The binder covers a surface of a sugar tyrosine-protein kinase from Citrobacter amalonaticus that is formed by a largely hydrophobic helical patch, an exposed strand edge and a charged loop leading to the C-terminal tail. All structures and outcomes described here are computed, and none comes from an experiment.

Target sequence: MVYRLYAEVRNEAQEKVAYFQSLYNKNDFSNMYANGTNDFQKITSKEDFFMLMRKKKEILGDFIKSDLISSNVINANVVVLTYRSTYTHYSLVEEFTLMRKDDSDKLRLGTYFIDDGGKRGKVIKL

Starting binder sequence: MTLEERIAAAKEKARSIQAAGKKDPKLLVSEVQVRVDDDDNVYVDVYFGKAPMRMALSIPIGRNQ

The binder's third strand pairs with target Y112 and I114, and its first strand with target K122 and I124. Each design is compared with its parent sequence, the best one up to that point.

The first design changes R to W at position 54, in the third strand, where arginine lies against target F113 and forms backbone hydrogen bonds with Y112 and I114. Predicted binding is essentially unchanged, and the parent sequence stays. Tryptophan keeps the same contacts, suggesting that the backbone matters more here than the side chain.

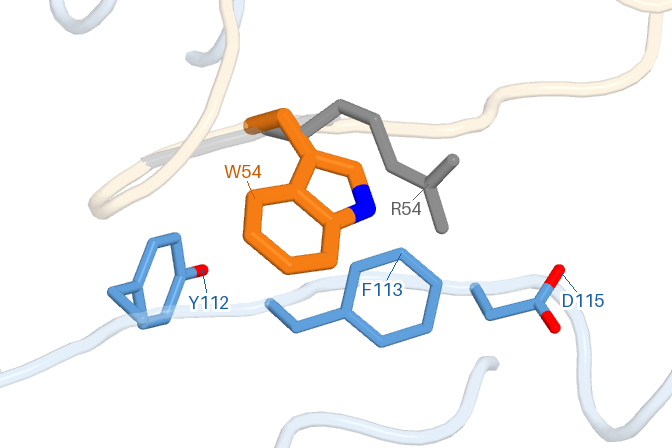
R to W at position 54 near target Y112, F113 and D115, with the old side chain gray, the new one orange and target residues blue. Here and below, any dashes link polar atoms that lie close in one sampled model; the text goes by what most predictions agree on, which may be fewer bonds.

Two substitutions come next: K to N at position 11, a helix residue touching target L126, and L to H at position 57, a third-strand residue touching target I59 and L60. The pair is predicted to impair binding and is dropped. The binder cannot be placed reliably. Polar histidine may suit its aliphatic neighbors poorly, but either substitution could be responsible.

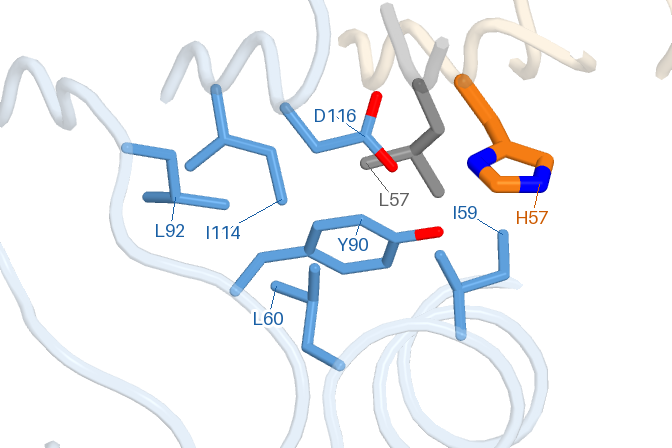
L to H at position 57, with target I59, L60, Y90, L92 and I114.

R to M at position 54 again replaces the arginine beside target F113. This is predicted to be harmless but no improvement, so arginine remains. Methionine preserves the local contacts, while elsewhere binder D45 and S58 reach target K119 and binder K26 leaves target M51. The positive charge at position 54 appears dispensable.

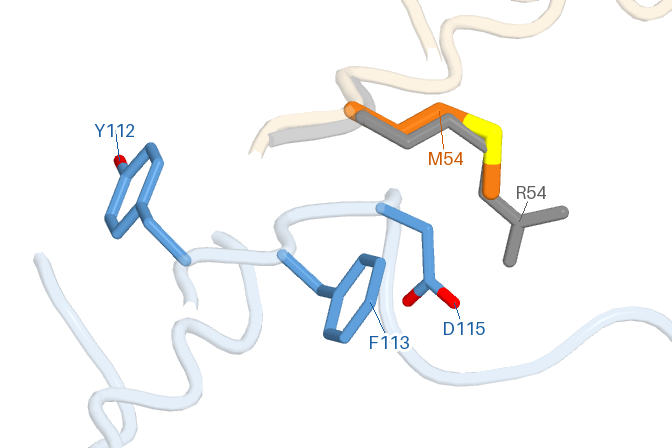
R to M at position 54, with target Y112, F113 and D115.

G to S at position 49 alters a binder loop residue that only grazes target L52. Predicted binding is much weaker, and the substitution is rejected. No dependable binding geometry emerges. Glycine can adopt backbone angles that other residues disfavor, and the loop may need them.

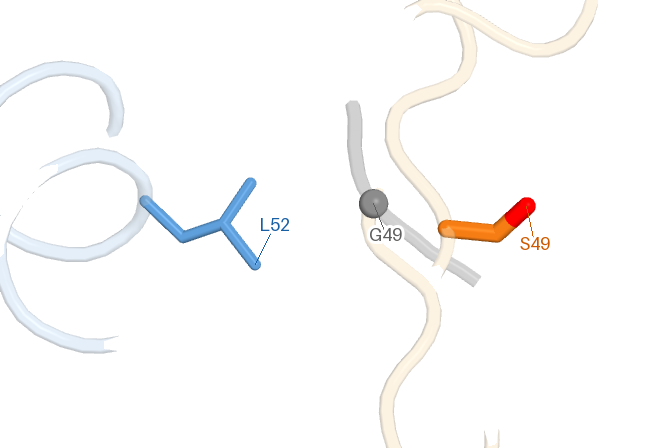
G to S at position 49, with target L52.

The following design combines A to Y at position 51 with M to V at position 53. The loop alanine touches target F113, and the strand methionine sits among target F40, F49, L52, M53 and Y112. The design is predicted to bind better and becomes the parent sequence. Tyrosine spans target I43, T111 and F113, while valine meets F40, T44, L52 and Y112. The ring probably buries more surface, and valine favors strand geometry, though their contributions cannot be separated.

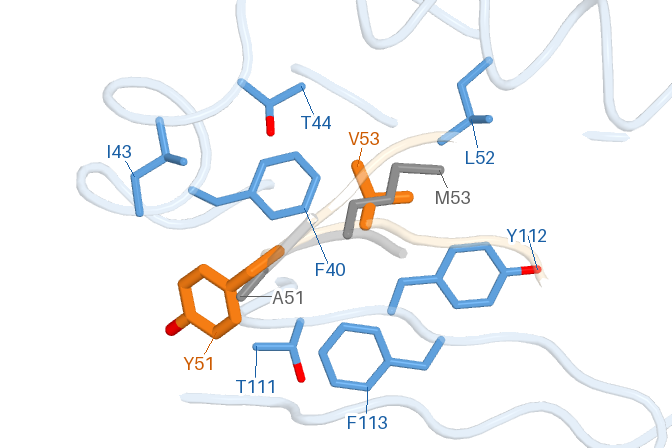
A to Y at position 51 and M to V at position 53, with target F40, I43, T44, L52, T111, Y112 and F113.

A to T at position 56 replaces a third-strand alanine that touches target D115 and pairs with the I114 backbone. The substitution is predicted to stabilize the complex and is carried forward. Threonine keeps the backbone bond, and its side chain contacts target K119 instead of D115. A somewhat larger residue bearing a hydroxyl plausibly suits this charged loop.

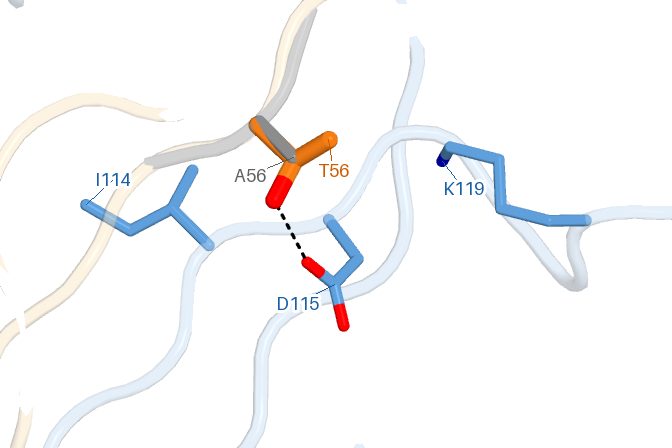
A to T at position 56, with target I114, D115 and K119.

L to I at position 28 is tested together with D to W at position 45. The loop leucine rests on target M51 and L52, and the second-strand aspartate on target K119. Predicted binding is about the same, and neither substitution is kept. Isoleucine adds target K55, and tryptophan extends along G118, K119 and R120. Contact with these often exposed residues may be worth little, or the two effects may cancel.

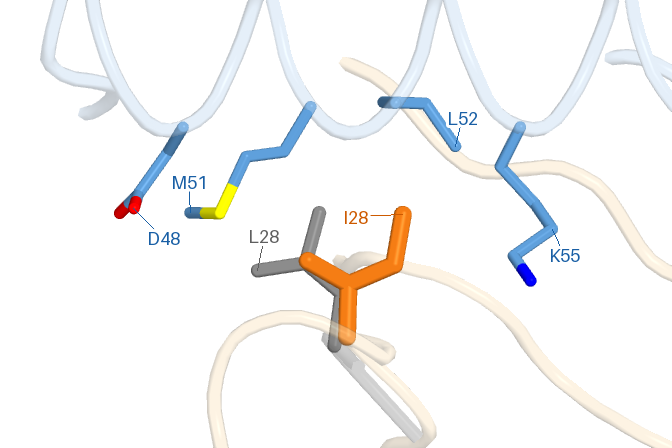
L to I at position 28, with target D48, M51, L52 and K55.

Another design pairs R to K at position 54, beside target F113, with M to F at position 55, where methionine lies among target L52, K55, K56 and I114. It is predicted to bind far worse and is discarded. Lysine retains the arginine's contacts. Phenylalanine trades target L52 for I59, and binder V53 loses target T44 and Y112. Given the tolerance seen at position 54, the rigid ring is the likelier cause, although it is not tested alone.

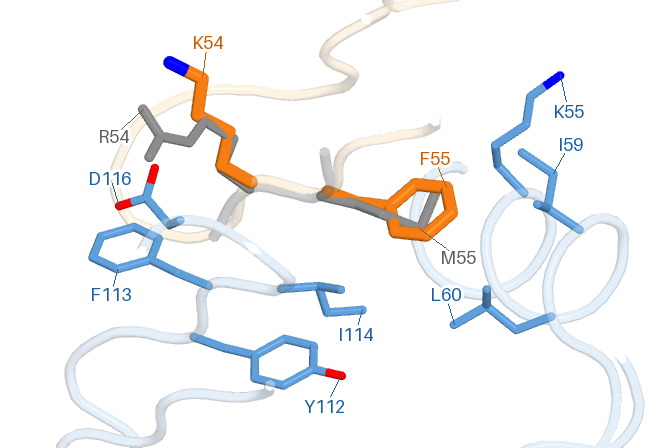
R to K at position 54 and M to F at position 55, with target K55, I59, L60, Y112, F113 and I114.

L to M at position 28 and T to Y at position 56 replace the leucine on target M51 and L52 and the threonine on target K119. Predicted binding is stronger, and both enter the parent sequence. Tyrosine lies along target D115, D116 and K119 with the I114 backbone bond intact. Methionine makes only marginal contact with L52, but nearby binder K26 forms a salt bridge with target E47, and binder L27 reaches target M51. The gain could come from either region.

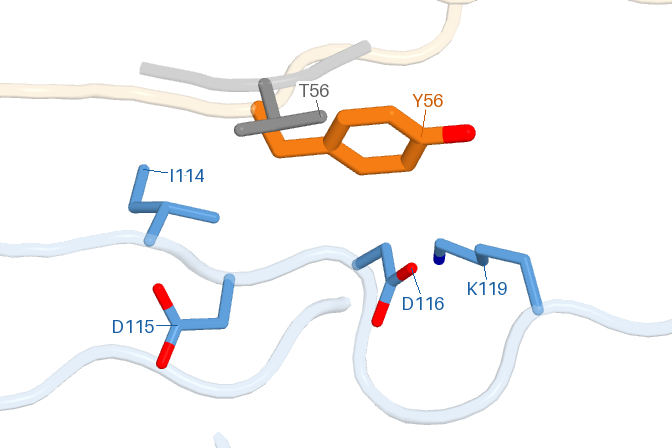
T to Y at position 56, with target I114, D115, D116 and K119.

Y to F at position 56 removes the hydroxyl from the ring beside target D115, D116 and K119. This is predicted to be very harmful, so tyrosine stays. Phenylalanine touches the same residues, but the backbone bond to target I114 disappears, as does the salt bridge to E47. A wholly nonpolar ring may fit poorly among these charges, although the tyrosine hydroxyl has no identified hydrogen bond of its own.

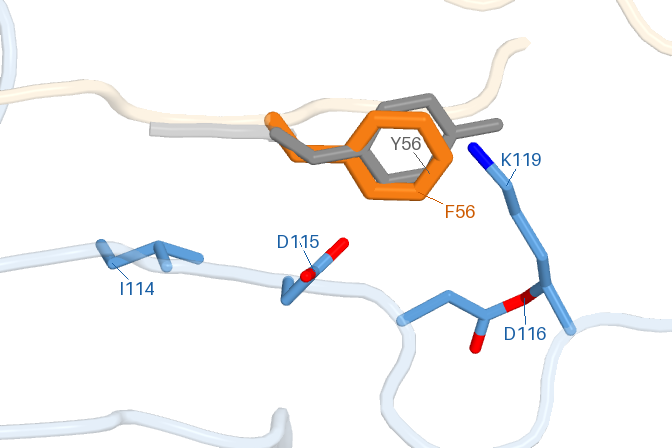
Y to F at position 56, with target I114, D115, D116 and K119.

Y to W at position 51 enlarges the ring that covers target I43, T111 and F113. The substitution is predicted to destabilize the complex greatly and is not adopted. Tryptophan has the same neighbors, so local contacts do not explain the loss. Binder L27 leaves target M51 and K55, hinting that the extra bulk shifts the binder.

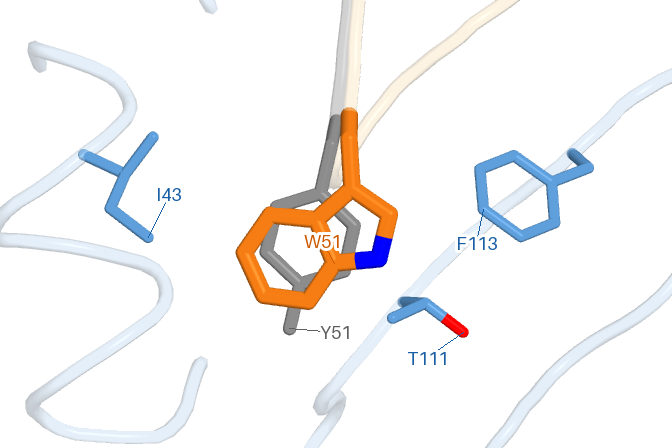
Y to W at position 51, with target I43, T111 and F113.

I to L at position 59 changes a third-strand residue that touches the target's own I59. Predicted binding is far weaker, and isoleucine is retained. Leucine keeps that contact and adds target Y90, while binder K26 loses some contact with target E47. These small differences hardly account for the result; the strand may prefer a beta-branched residue.

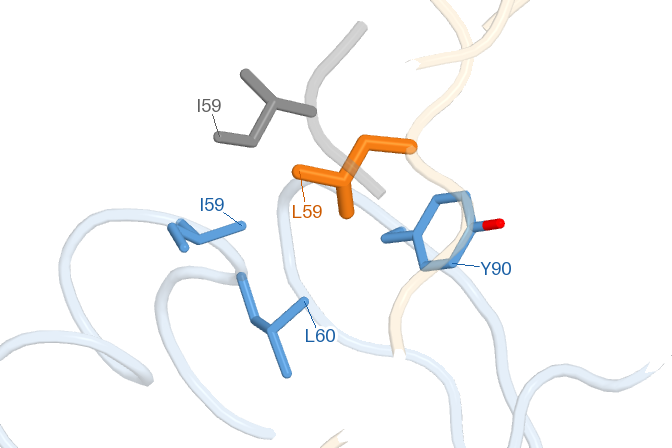
I to L at position 59, with target I59, L60 and Y90.

P to L at position 52 replaces a loop proline that nestles against target F40, I43 and T111 and forms a backbone hydrogen bond with Y112. The design is predicted to bind much worse and is set aside. Its position on the target is uncertain. Proline probably both fits this site and fixes the turn into the third strand.

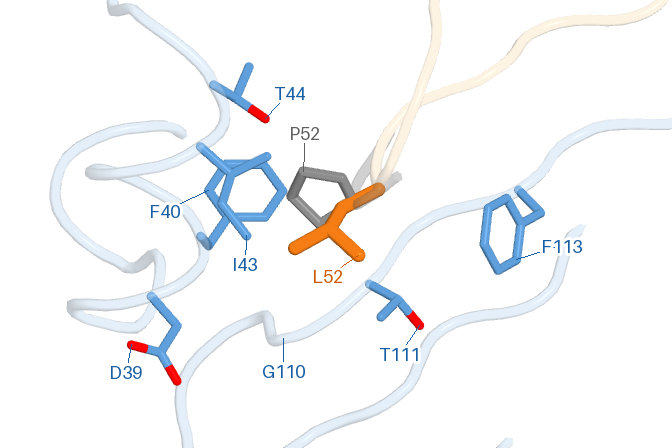
P to L at position 52, with target D39, F40, I43, T44, G110, T111 and F113.

P to T at position 52 puts a small, polar residue in place of the same proline, next to target F40, I43 and T111. It is predicted to impair binding severely, and proline stays. Again, no reliable complex is obtained. Similar outcomes for such different side chains suggest that the proline ring itself matters.

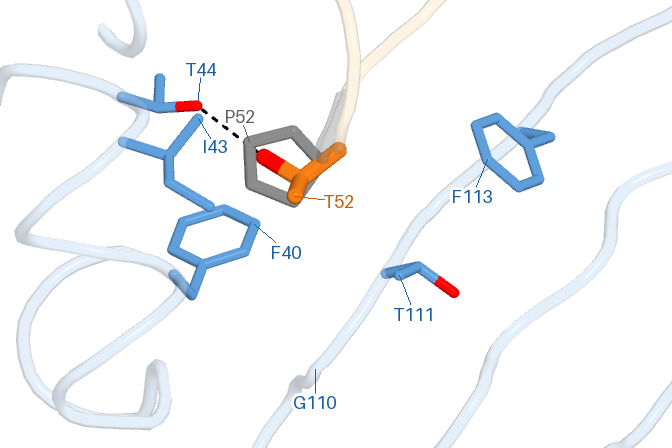
P to T at position 52, with target F40, I43, T44, G110, T111 and F113.

Y to L at position 51 and Y to F at position 56 replace the tyrosines facing target I43, T111 and F113 and target D115, D116 and K119, respectively. Predicted binding is much weaker, and the pair is rejected. The model gives no trustworthy placement. Because phenylalanine alone is predicted to be very harmful, the effect of leucine remains unresolved.

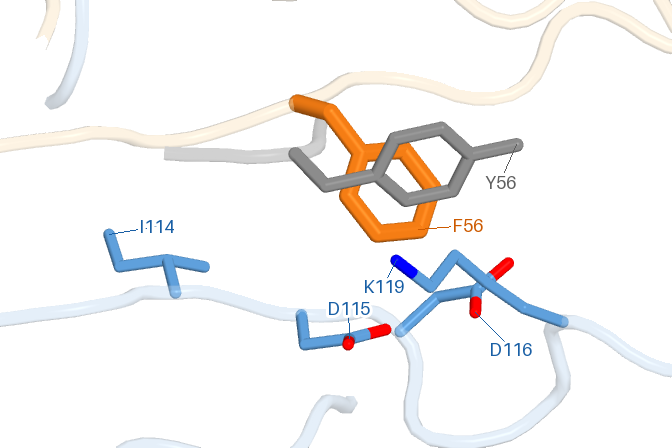
Y to F at position 56, with target I114, D115, D116 and K119.

Y to S at position 56 leaves a hydroxyl but no ring beside target D115, D116 and K119. The design is predicted to bind worse, and the parent sequence stands. Serine keeps the I114 backbone bond and hydrogen bonds to target K119, but it loses both aspartates, and the E47 salt bridge is gone. The penalty is smaller than with phenylalanine, which suggests that both polarity and reach count.

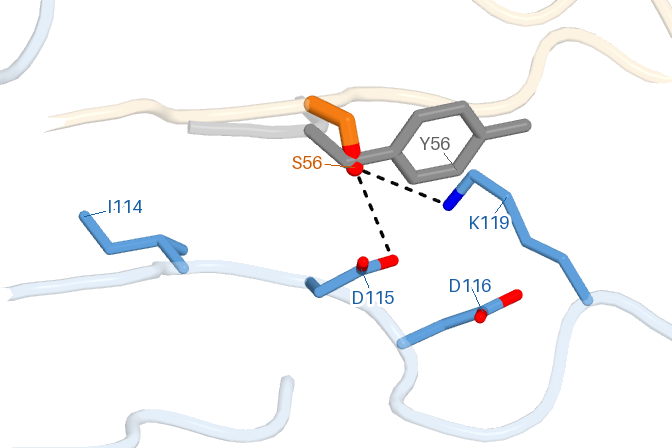
Y to S at position 56, with target I114, D115, D116 and K119.

The best design overall carries M28, Y51, V53 and Y56. It has a confidently modelled interface and is predicted to bind far better than the starting binder.

Final binder sequence: MTLEERIAAAKEKARSIQAAGKKDPKLMVSEVQVRVDDDDNVYVDVYFGKYPVRMYLSIPIGRNQ

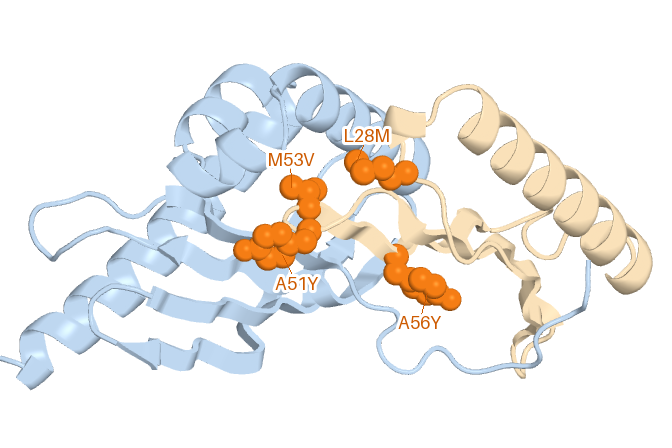
The final complex, with the target pale blue, the binder pale orange and side chains that differ from the start as orange spheres.

The predictions favor a binder that pairs with two stretches of target backbone: binder positions 52, 54 and 56 with Y112 and I114, and positions 34 and 36 with I124 and K122. Hydrophobic side chains line the helical patch, with binder V53 against target F40, F49 and L52, binder M55 against L52 and I114, and binder L57 and I59 against the target's I59. The adjoining binder loop favors glycine at 49, proline at 52 and tyrosine at 51, the last introduced together with V53. Position 56 favors a long side chain with a polar tip, with tyrosine the best tested, while position 54 accepts arginine, tryptophan or methionine.

The substitutions to avoid, on these predictions, are serine at 49, leucine or threonine at 52, tryptophan at 51, phenylalanine or serine in place of tyrosine at 56, and leucine at 59. Phenylalanine at 55 and histidine at 57 are also suspect, though each is tested only alongside another substitution.